Engineer: A protein surface mixes charged, polar and greasy groups, and a binder has to repay each for the water it displaces. Which side chains let a nanobody do that on this helix-turn-helix protein from Eubacteriales?

The target is: MLDYIVIGSRIRKFRQERGITQEDLAFQVNTSTAYISNIERGIKKPSLQKLAEIADVLHVTVNDFIYISPSTANPNFDRDLQYMISMCTPEKQRKITKNIAEIIKMFLSE

The starting nanobody, numbered sequentially along its chain, is: QVQLVESGGGLVQAEGSLRLSCLVSGDNVILLIAGWYRQAPGKQREFVARINSYDYIKYADSVRGRFTISKDNSKKTLYLQMGSLQPEDTAVYYCRLVYRGSYWGQGTQVTVSS

Computed backbone of the complex, before any changes:
């Protein structure tokens, strides 16, 4: 379940950290400044497409807006894994992702 | 690092014209949202014009019809053609880029004499 108050607050935080105004976002994603303000306040529920456009402007991913950290023993594991994958060529990244999916499927079928 | 350098400012008579340029340098930079702002002495910095990556343009009402913004993506250069200049257009003009952050130039002075 998506928490649009959390999503909106993260959008505001990333935007402010980068010195980007609500007007900037509205201009790039072809919408009104009021709509961006309402997204940041959790009042409007943007489509996935709109979130992706906003993420691109802010140089983050949609997951950075929506992810709610699960309770894990190693909270840095996901970041460490993503860093190691990012050091690979795009071709190798695709192969790694495909293999990970197959491994997960194996465990789910048991 | 991204750097923005404005040029083309100077002194011009009322009803005259100037063309400002803004050269953007830096690795992997594109002109996602690029624009011009200005600040007159004792006033807040105000929006003048901007252009986005889809070539949509917005002007401040005070300059619409007199100023033209354009860009050259291959040269990473933003332009502002200013026509029908009036003394109230006197200000420091700043180039701004939004691409993975927000960046400002140091500004170029435009002075319009009556």
């Amino acid at each position: 379940m998506l928490d649009y108050i959390v999503i909106g607050s993260r959008i505001r935080k990333f935007r402010q950290e980068r010195g980007i105004t609500q007007e900037d976002l509205a201009f790039q994603v072809n919408t009104s400044t009021a709509y961006i303000s309402n997204i940041e306040r959790g009042i409007k529920k943007p489509s996935l497409q709109k979130l992706a456009e906003i993420a691109d402007v802010l140089h983050v991913t949609v997951n950075d807006f929506i992810y709610i950290s699960p309770s894990t023993a190693n909270p840095n594991f996901d970041r460490d894994l993503q860093y190691m994958i990012s050091m690979c060529t795009p071709e190798k990244q695709r192969k790694i992702t495909k293999n990970i999916a197959e491994i997960i499927k194996m465990f789910l079928s048991e | 690092q991204v750097q923005l350098v404005e040029s083309g400012g100077g002194l011009v008579q009322a009803e005259g014209s100037l063309r400002l340029s803004c050269l953007v340098s830096g690795d992997n930079v594109i002109l996602l949202i690029a624009g011009w702002y200005r600040q007159a002495p004792g006033k807040q910095r105000e929006f003048v014009a901007r252009i986005n990556s889809y070539d949509y343009i917005k002007y401040a009402d005070s300059v619409r019809g007199r100023f033209t913004i354009s860009k050259d993506n291959s040269k990473k250069t933003l332009y502002l053609q200013m026509g029908s200049l009036q003394p109230e257009d006197t200000a420091v003009y700043y180039c701004r880029l939004v691409y993975r952050g927000s960046y400002w130039g140091q500004g170029t002075q435009v002075t319009v004499s009556s």

Analyst: All the structures and outcomes here are computed, not measured. Each variant is compared with the incumbent, the best design so far. That is initially the starting nanobody, which the predictions cannot place reliably on the target.

Engineer: Then the binder's Ser53, in CDR2, has no known partner. With glutamate in its place, which way would binding move?

Analyst: Downward, by prediction. The placement stays uncertain, so no contact explains the drop.

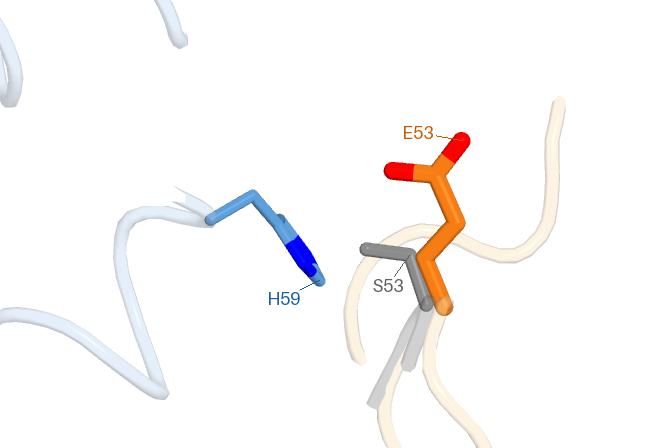
Glutamate in place of Ser53 near target His59, with the old side chain gray, the new one orange and target residues blue. These views use one predicted model apiece and draw its polar contacts as dashes; the text follows the consensus of the predictions, so the two can differ.

Engineer: Suppose histidine goes in place of Asn52, its equally unplaced CDR2 neighbor. Is that an upgrade?

Analyst: No, a predicted downgrade. The ring is bulkier than the amide, but without a trustworthy pose I cannot say that size is the cause.

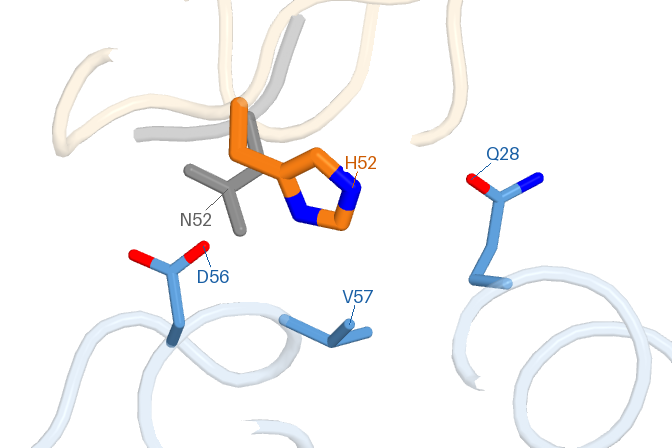
Histidine in place of Asn52, with target Gln28, Asp56 and Val57.

Engineer: Does serine in place of Leu32, a CDR1 residue with no established contact, sacrifice binding strength?

Analyst: Yes, predicted strength falls. The swap removes greasy surface, though there is still no settled interface to interpret.

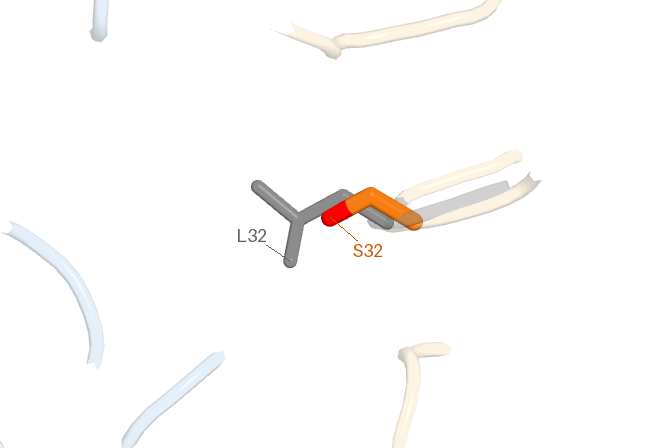
Serine in place of Leu32, with no target residue close enough to draw.

Engineer: What is the verdict on glutamine in place of Gly101, in CDR3, also without a known partner?

Analyst: Beneficial in the predictions, and this variant becomes the incumbent. The binder now has a credible pose, with Gln101 resting against the target's Arg18. Glutamine offers a side chain where glycine has none, and it may also steady the loop.

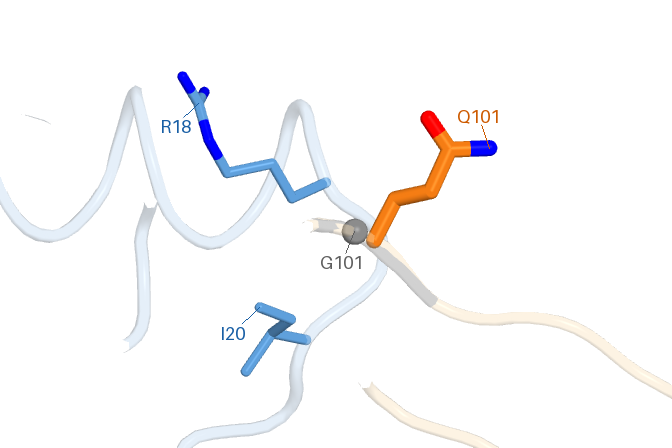
Glutamine in place of Gly101, with target Arg18 and Ile20.

Engineer: In that pose, the binder's Ser53 hydrogen-bonds to target Gln28, and its Arg100, in CDR3, lies against target His59. Could leucine in place of Ser53, with serine in place of Arg100, give a tighter hold?

Analyst: No, the predicted hold is much looser, and the pose becomes unreliable. Leucine has no hydroxyl to bond with, and serine has little of arginine's reach. Either could be responsible.

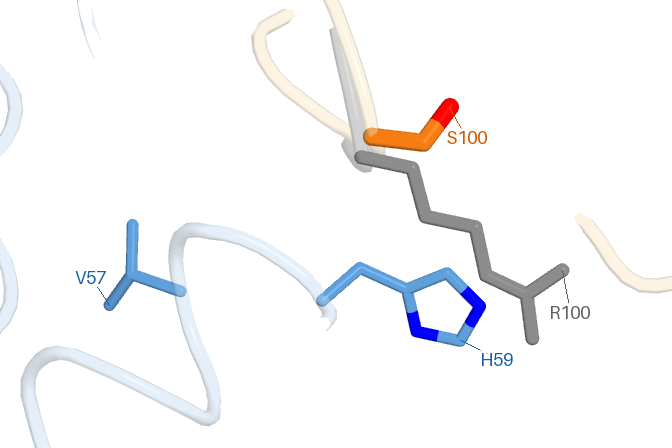
Serine in place of Arg100, with target Val57 and His59.

Engineer: The binder's Leu32 leans on target Gln28. If the incumbent acquires tyrosine in place of Leu32, where does binding go?

Analyst: Down, most likely. The model no longer settles on a placement. The larger, stiffer ring may be hard to accommodate in this incumbent.

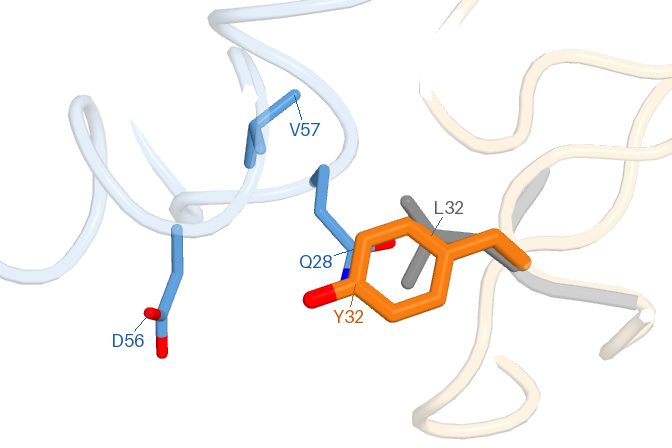
Tyrosine in place of Leu32, with target Gln28, Asp56 and Val57.

Engineer: In CDR3, Ser102 makes a backbone-to-backbone hydrogen bond with target Arg18 and sits against target Gly19. Would alanine in place of Ser102 be an upgrade?

Analyst: Yes, a large predicted upgrade, and it joins Gln101 in the incumbent. Ala102 keeps those contacts, while the binder's Tyr56 gains target Phe27 and its Val98 gains target Asp24. A backbone bond needs no hydroxyl, and a methyl group is cheaper to take out of water, so alanine plausibly lets the loop seat better.

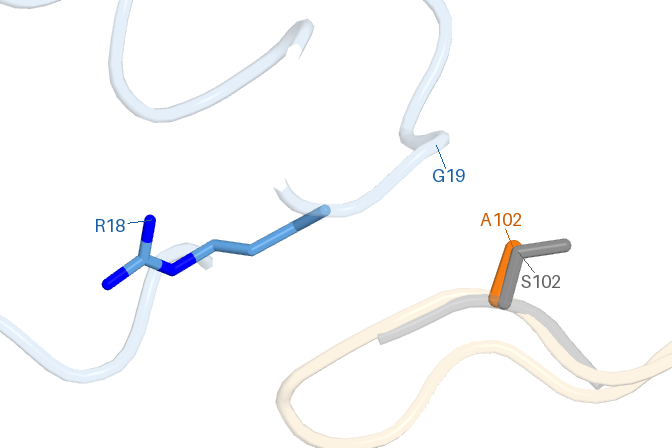
Alanine in place of Ser102, with target Arg18 and Gly19.

Engineer: Leu32 still touches target Gln28. Does histidine in place of Leu32 cost binding strength?

Analyst: Yes, a great deal in the predictions, and confidence in the pose goes too. A polar ring may be a poor substitute for leucine's hydrocarbon surface here.

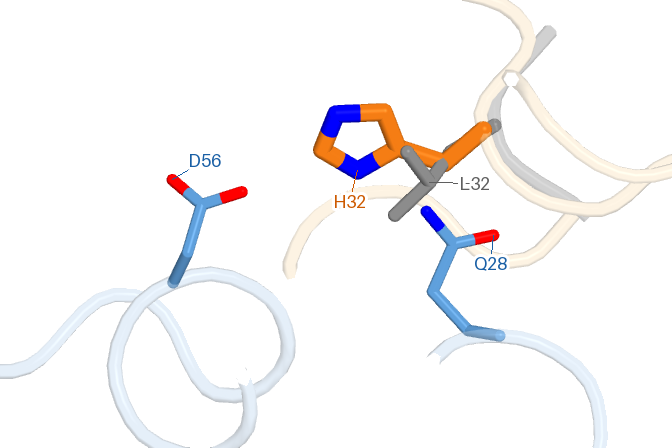
Histidine in place of Leu32, with target Gln28 and Asp56.

Engineer: The binder's Arg96, in CDR3, forms a salt bridge with target Asp24 and a hydrogen bond to the backbone of target Gly19. Your verdict on phenylalanine in place of Arg96?

Analyst: Strongly detrimental, as computed, with no dependable pose. Phenylalanine has neither a charge nor a side-chain hydrogen-bond donor, so it probably leaves those target oxygens unsatisfied.

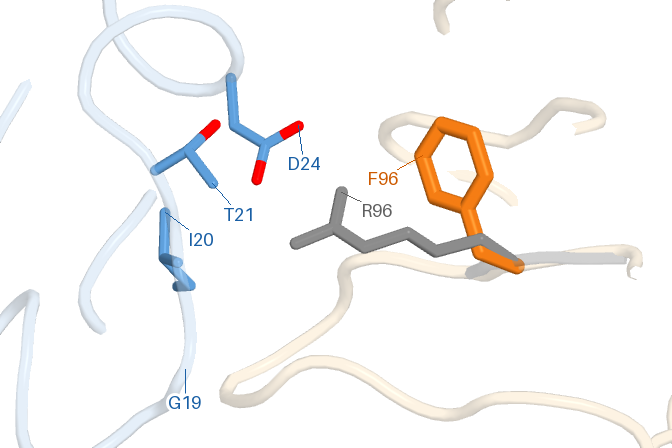
Phenylalanine in place of Arg96, with target Gly19, Ile20, Thr21 and Asp24.

Engineer: In CDR2, Tyr54 only grazes target Gln28, and Ile57 only grazes target Phe27. Could serine in place of Tyr54, with valine in place of Ile57, tighten the hold?

Analyst: No, it is expected to loosen considerably. Ser54 has no consistent partner, Val57 of the binder still grazes Phe27, and Arg100 gains a hydrogen bond to the backbone of target Ser86. Those changes hardly explain so large a drop. The larger side chains may help shape CDR2, but their roles cannot be separated.

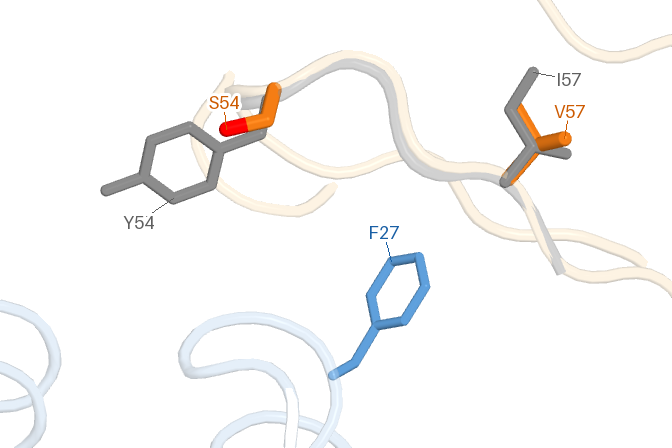
Valine in place of Ile57 and serine in place of Tyr54, with target Phe27.

Engineer: Ile51, also in CDR2, just brushes target Phe27. With tyrosine in place of Ile51 and threonine in place of Tyr54, at the edge of Gln28, which direction does binding take?

Analyst: Steeply downward, the predictions say, and the placement becomes uncertain. Position 51 commonly faces into a nanobody's fold, where a big ring could distort the loop. Losing Tyr54 could matter just as much.

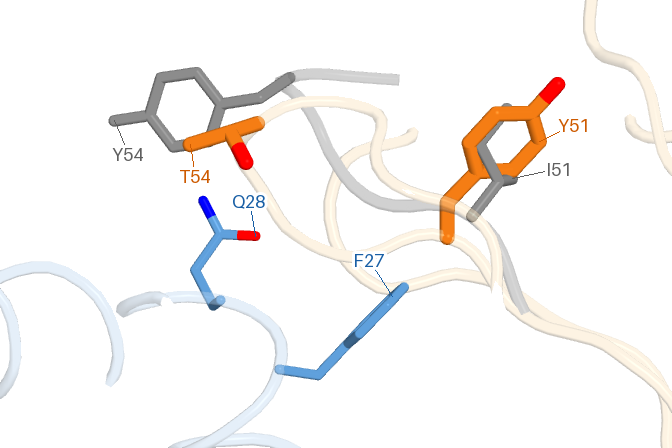
Tyrosine in place of Ile51 and threonine in place of Tyr54, with target Phe27 and Gln28.

Engineer: Suppose lysine goes in place of Arg96, the partner of target Asp24 and Gly19. Is that an upgrade?

Analyst: No, a large predicted downgrade. Lys96 keeps the salt bridge but lacks the bond to Gly19, and the binder's Tyr56 loses Phe27. Charge alone appears insufficient. Arginine's broad guanidinium group can serve an acid and a backbone carbonyl at once, which may fix the binder's orientation.

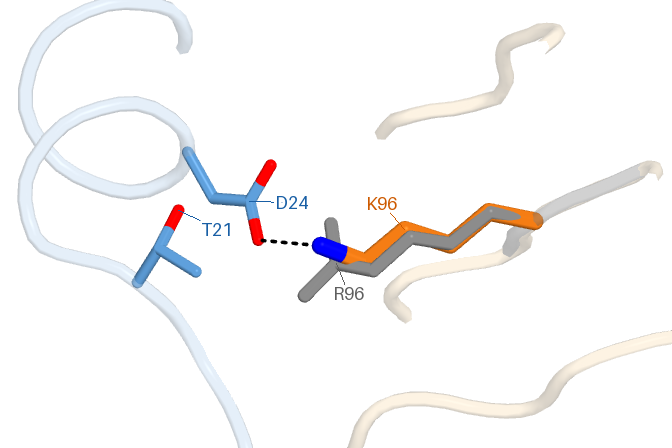
Lysine in place of Arg96, with target Thr21 and Asp24.

Engineer: Leu32 rests on target Gln28, and Arg50, in CDR2, on target Phe27. Does tyrosine in place of Leu32, together with methionine in place of Arg50, sacrifice strength?

Analyst: No, predicted strength improves, and both swaps enter the incumbent. Tyr32 spans target Gln28 and Val57, while Met50 stays against Phe27. The binder's Ser53 adds a backbone hydrogen bond with Gln28, Tyr54 settles against Gln28, and Lys58 reaches Phe27, although Ile33 loses that ring.

Methionine plausibly suits an aromatic face because it covers it without burying a charge. But it is never tried alone, and Tyr32 alone fares worse in the earlier design without Ala102. The credit belongs to the pair in this setting.

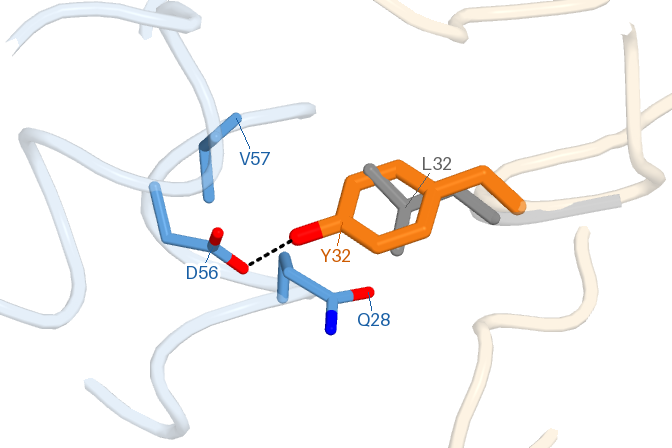
Tyrosine in place of Leu32, with target Gln28, Asp56 and Val57.

Engineer: The binder's Asn28, in CDR1, has no lasting contact with the target. What is the verdict on glycine in its place?

Analyst: Neutral by prediction, so the incumbent stays. Gly28 makes no regular contact either, which suggests this part of the loop lies outside the interface.

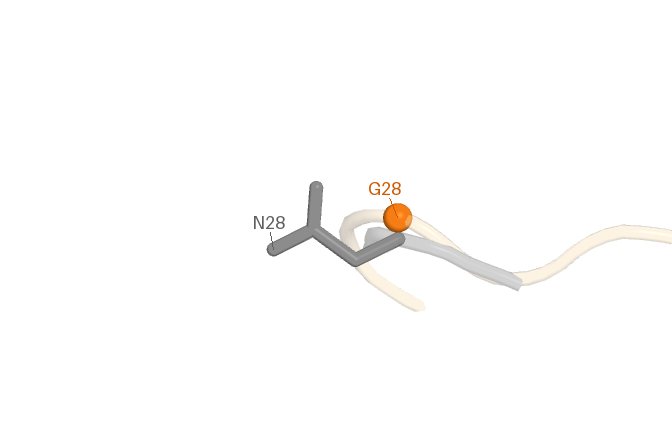
Glycine in place of Asn28, with no target residue close enough to draw.

Engineer: Nearby Ile30 also lacks a steady partner. Could threonine in place of Ile30 give a tighter hold?

Analyst: No, the modelled hold stays similar, and the swap is not kept. Thr30 also stays clear of the target, so its added polarity probably has little to act on.

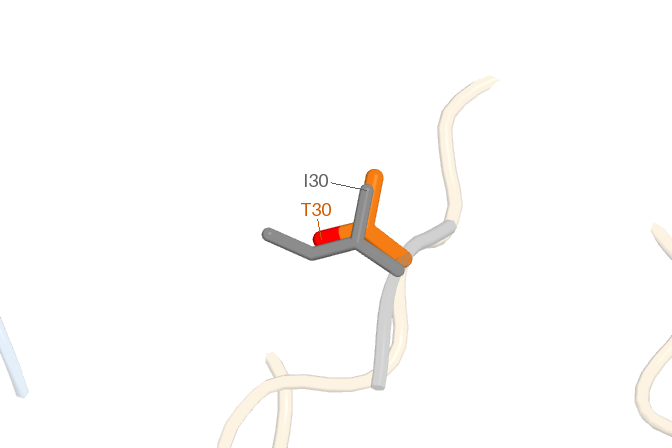
Threonine in place of Ile30, with no target residue close enough to draw.

Engineer: Tyr54 now lies against target Gln28, and Ala102 touches Gly19 while bonding backbone to backbone with Arg18. With methionine in place of Tyr54 and isoleucine in place of Ala102, how would binding move?

Analyst: Sharply downward, most likely. Met54 only skims Gln28, and Ile102 keeps Gly19 but loses the backbone bond. Arg96 also loses its bond to Gly19, and Gln101 leaves Arg18. The binder's Tyr56 shifts from Phe27 to target Asn30, while Ile33 regains Phe27. Branched isoleucine may pry CDR3 away, though Met54 could share the blame.

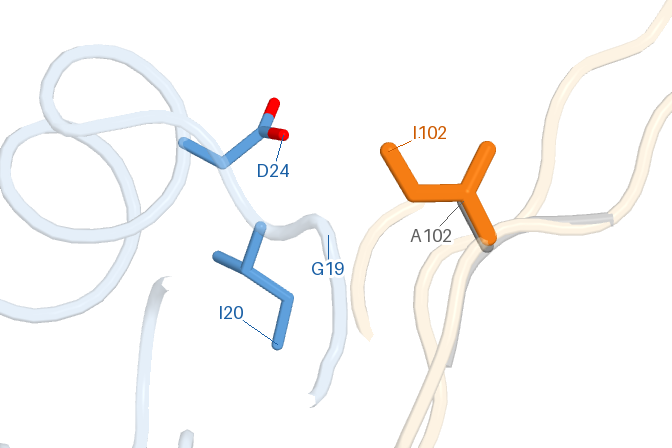
Isoleucine in place of Ala102, with target Gly19, Ile20 and Asp24.

Engineer: Suppose the only swap is tyrosine in place of Ala102, against the same Arg18 and Gly19. An upgrade?

Analyst: No, a severe predicted downgrade, with no convincing placement. Alanine, serine, isoleucine and tyrosine together suggest that there is little room where these backbones meet.

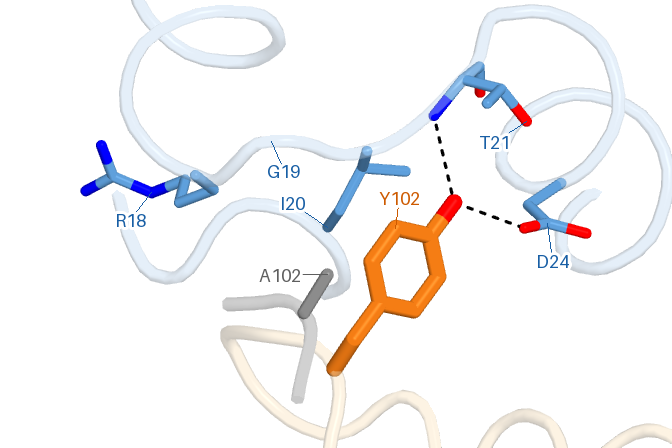
Tyrosine in place of Ala102, with target Arg18, Gly19, Ile20, Thr21 and Asp24.

Engineer: In CDR2, Tyr56 contacts target Phe27, and in CDR3, Arg100 contacts target His59. Do phenylalanine in place of Tyr56 and tyrosine in place of Arg100 give up strength?

Analyst: Yes, predicted strength drops greatly. Each new ring keeps its predecessor's partner, and the binder's Ile33 loses target Asp24. That explains little. The missing hydroxyl at 56 or the missing charge at 100 might matter, but this variant cannot distinguish them.

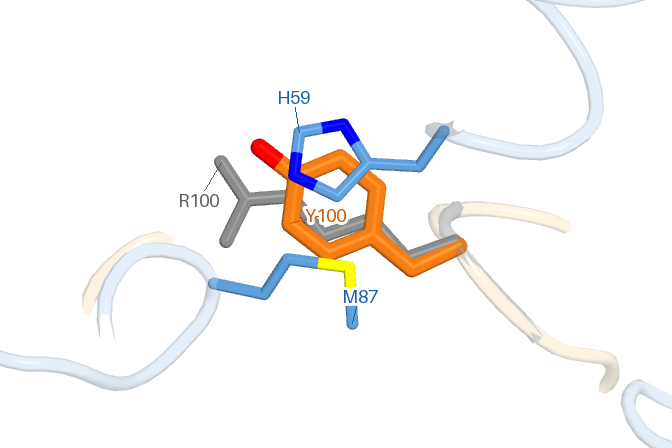
Tyrosine in place of Arg100, with target His59 and Met87.

Engineer: Arg96 links target Asp24 and Gly19, and Arg100 lies along His59. What is the verdict on asparagine in place of Arg96 with histidine in place of Arg100?

Analyst: Highly detrimental in the predictions, and the pose is no longer trustworthy. Short, neutral asparagine cannot make the salt bridge. That fits the other swaps at 96, but His100 may contribute too.

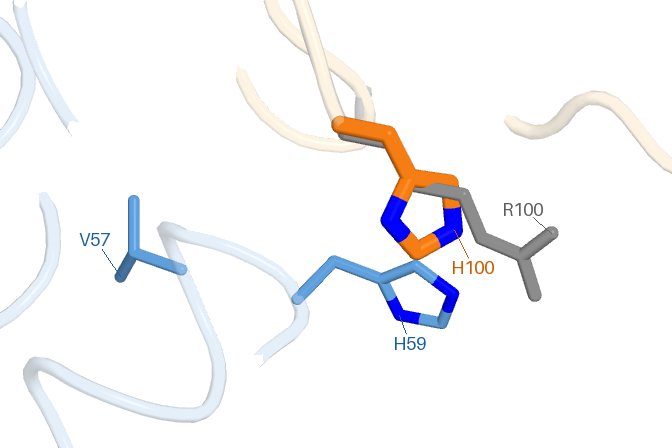
Histidine in place of Arg100, with target Val57 and His59.

Engineer: Which design comes out best overall?

Analyst: The one carrying Tyr32, Met50, Gln101 and Ala102. It is predicted to bind far better than the start, with a confidently modelled interface.

Its sequence is: QVQLVESGGGLVQAEGSLRLSCLVSGDNVILYIAGWYRQAPGKQREFVAMINSYDYIKYADSVRGRFTISKDNSKKTLYLQMGSLQPEDTAVYYCRLVYRQAYWGQGTQVTVSS

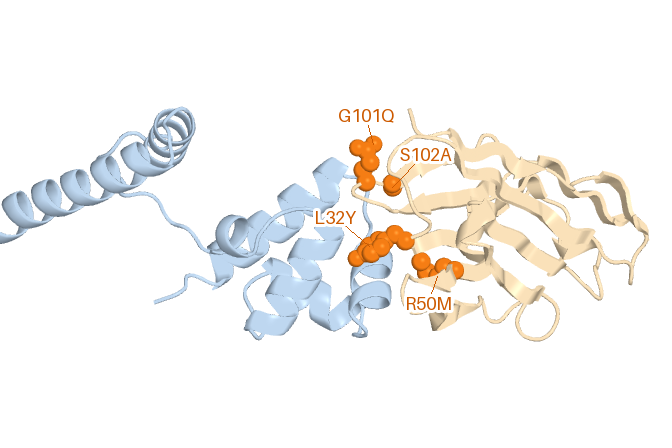
The whole final complex, with the target pale blue, the binder pale orange and the side chains that differ from the start as orange spheres.

Engineer: So what does this target want from a binder?

Analyst: The predictions favor a close CDR3 fit along target Arg18, Gly19, Ile20 and Asp24. That means arginine at 96 to join the acid and the backbone, glutamine over glycine at 101, and small, nonpolar alanine at 102, where the backbones bond. Val98 rests on Ile20 and Arg100 on His59. Every variant replacing Arg100 fares much worse, though each carries another swap.

They also favor surrounding target Phe27 and Gln28. The binder's Met50, Tyr56 and Lys58 offer the ring hydrocarbon or aromatic surface, and Asn52 touches it and bonds to its backbone. Small, polar Ser53 hydrogen-bonds to Gln28, with Tyr32, Ile33 and Tyr54 around that side chain. Tyr32 is favored only alongside Met50 and Ala102.

The predictions argue against bulk at 102, serine or histidine at 32, and replacing Arg96, even with lysine. Lightly touching CDR2 residues deserve caution too, whereas the swaps at binder positions 28 and 30 make little predicted difference.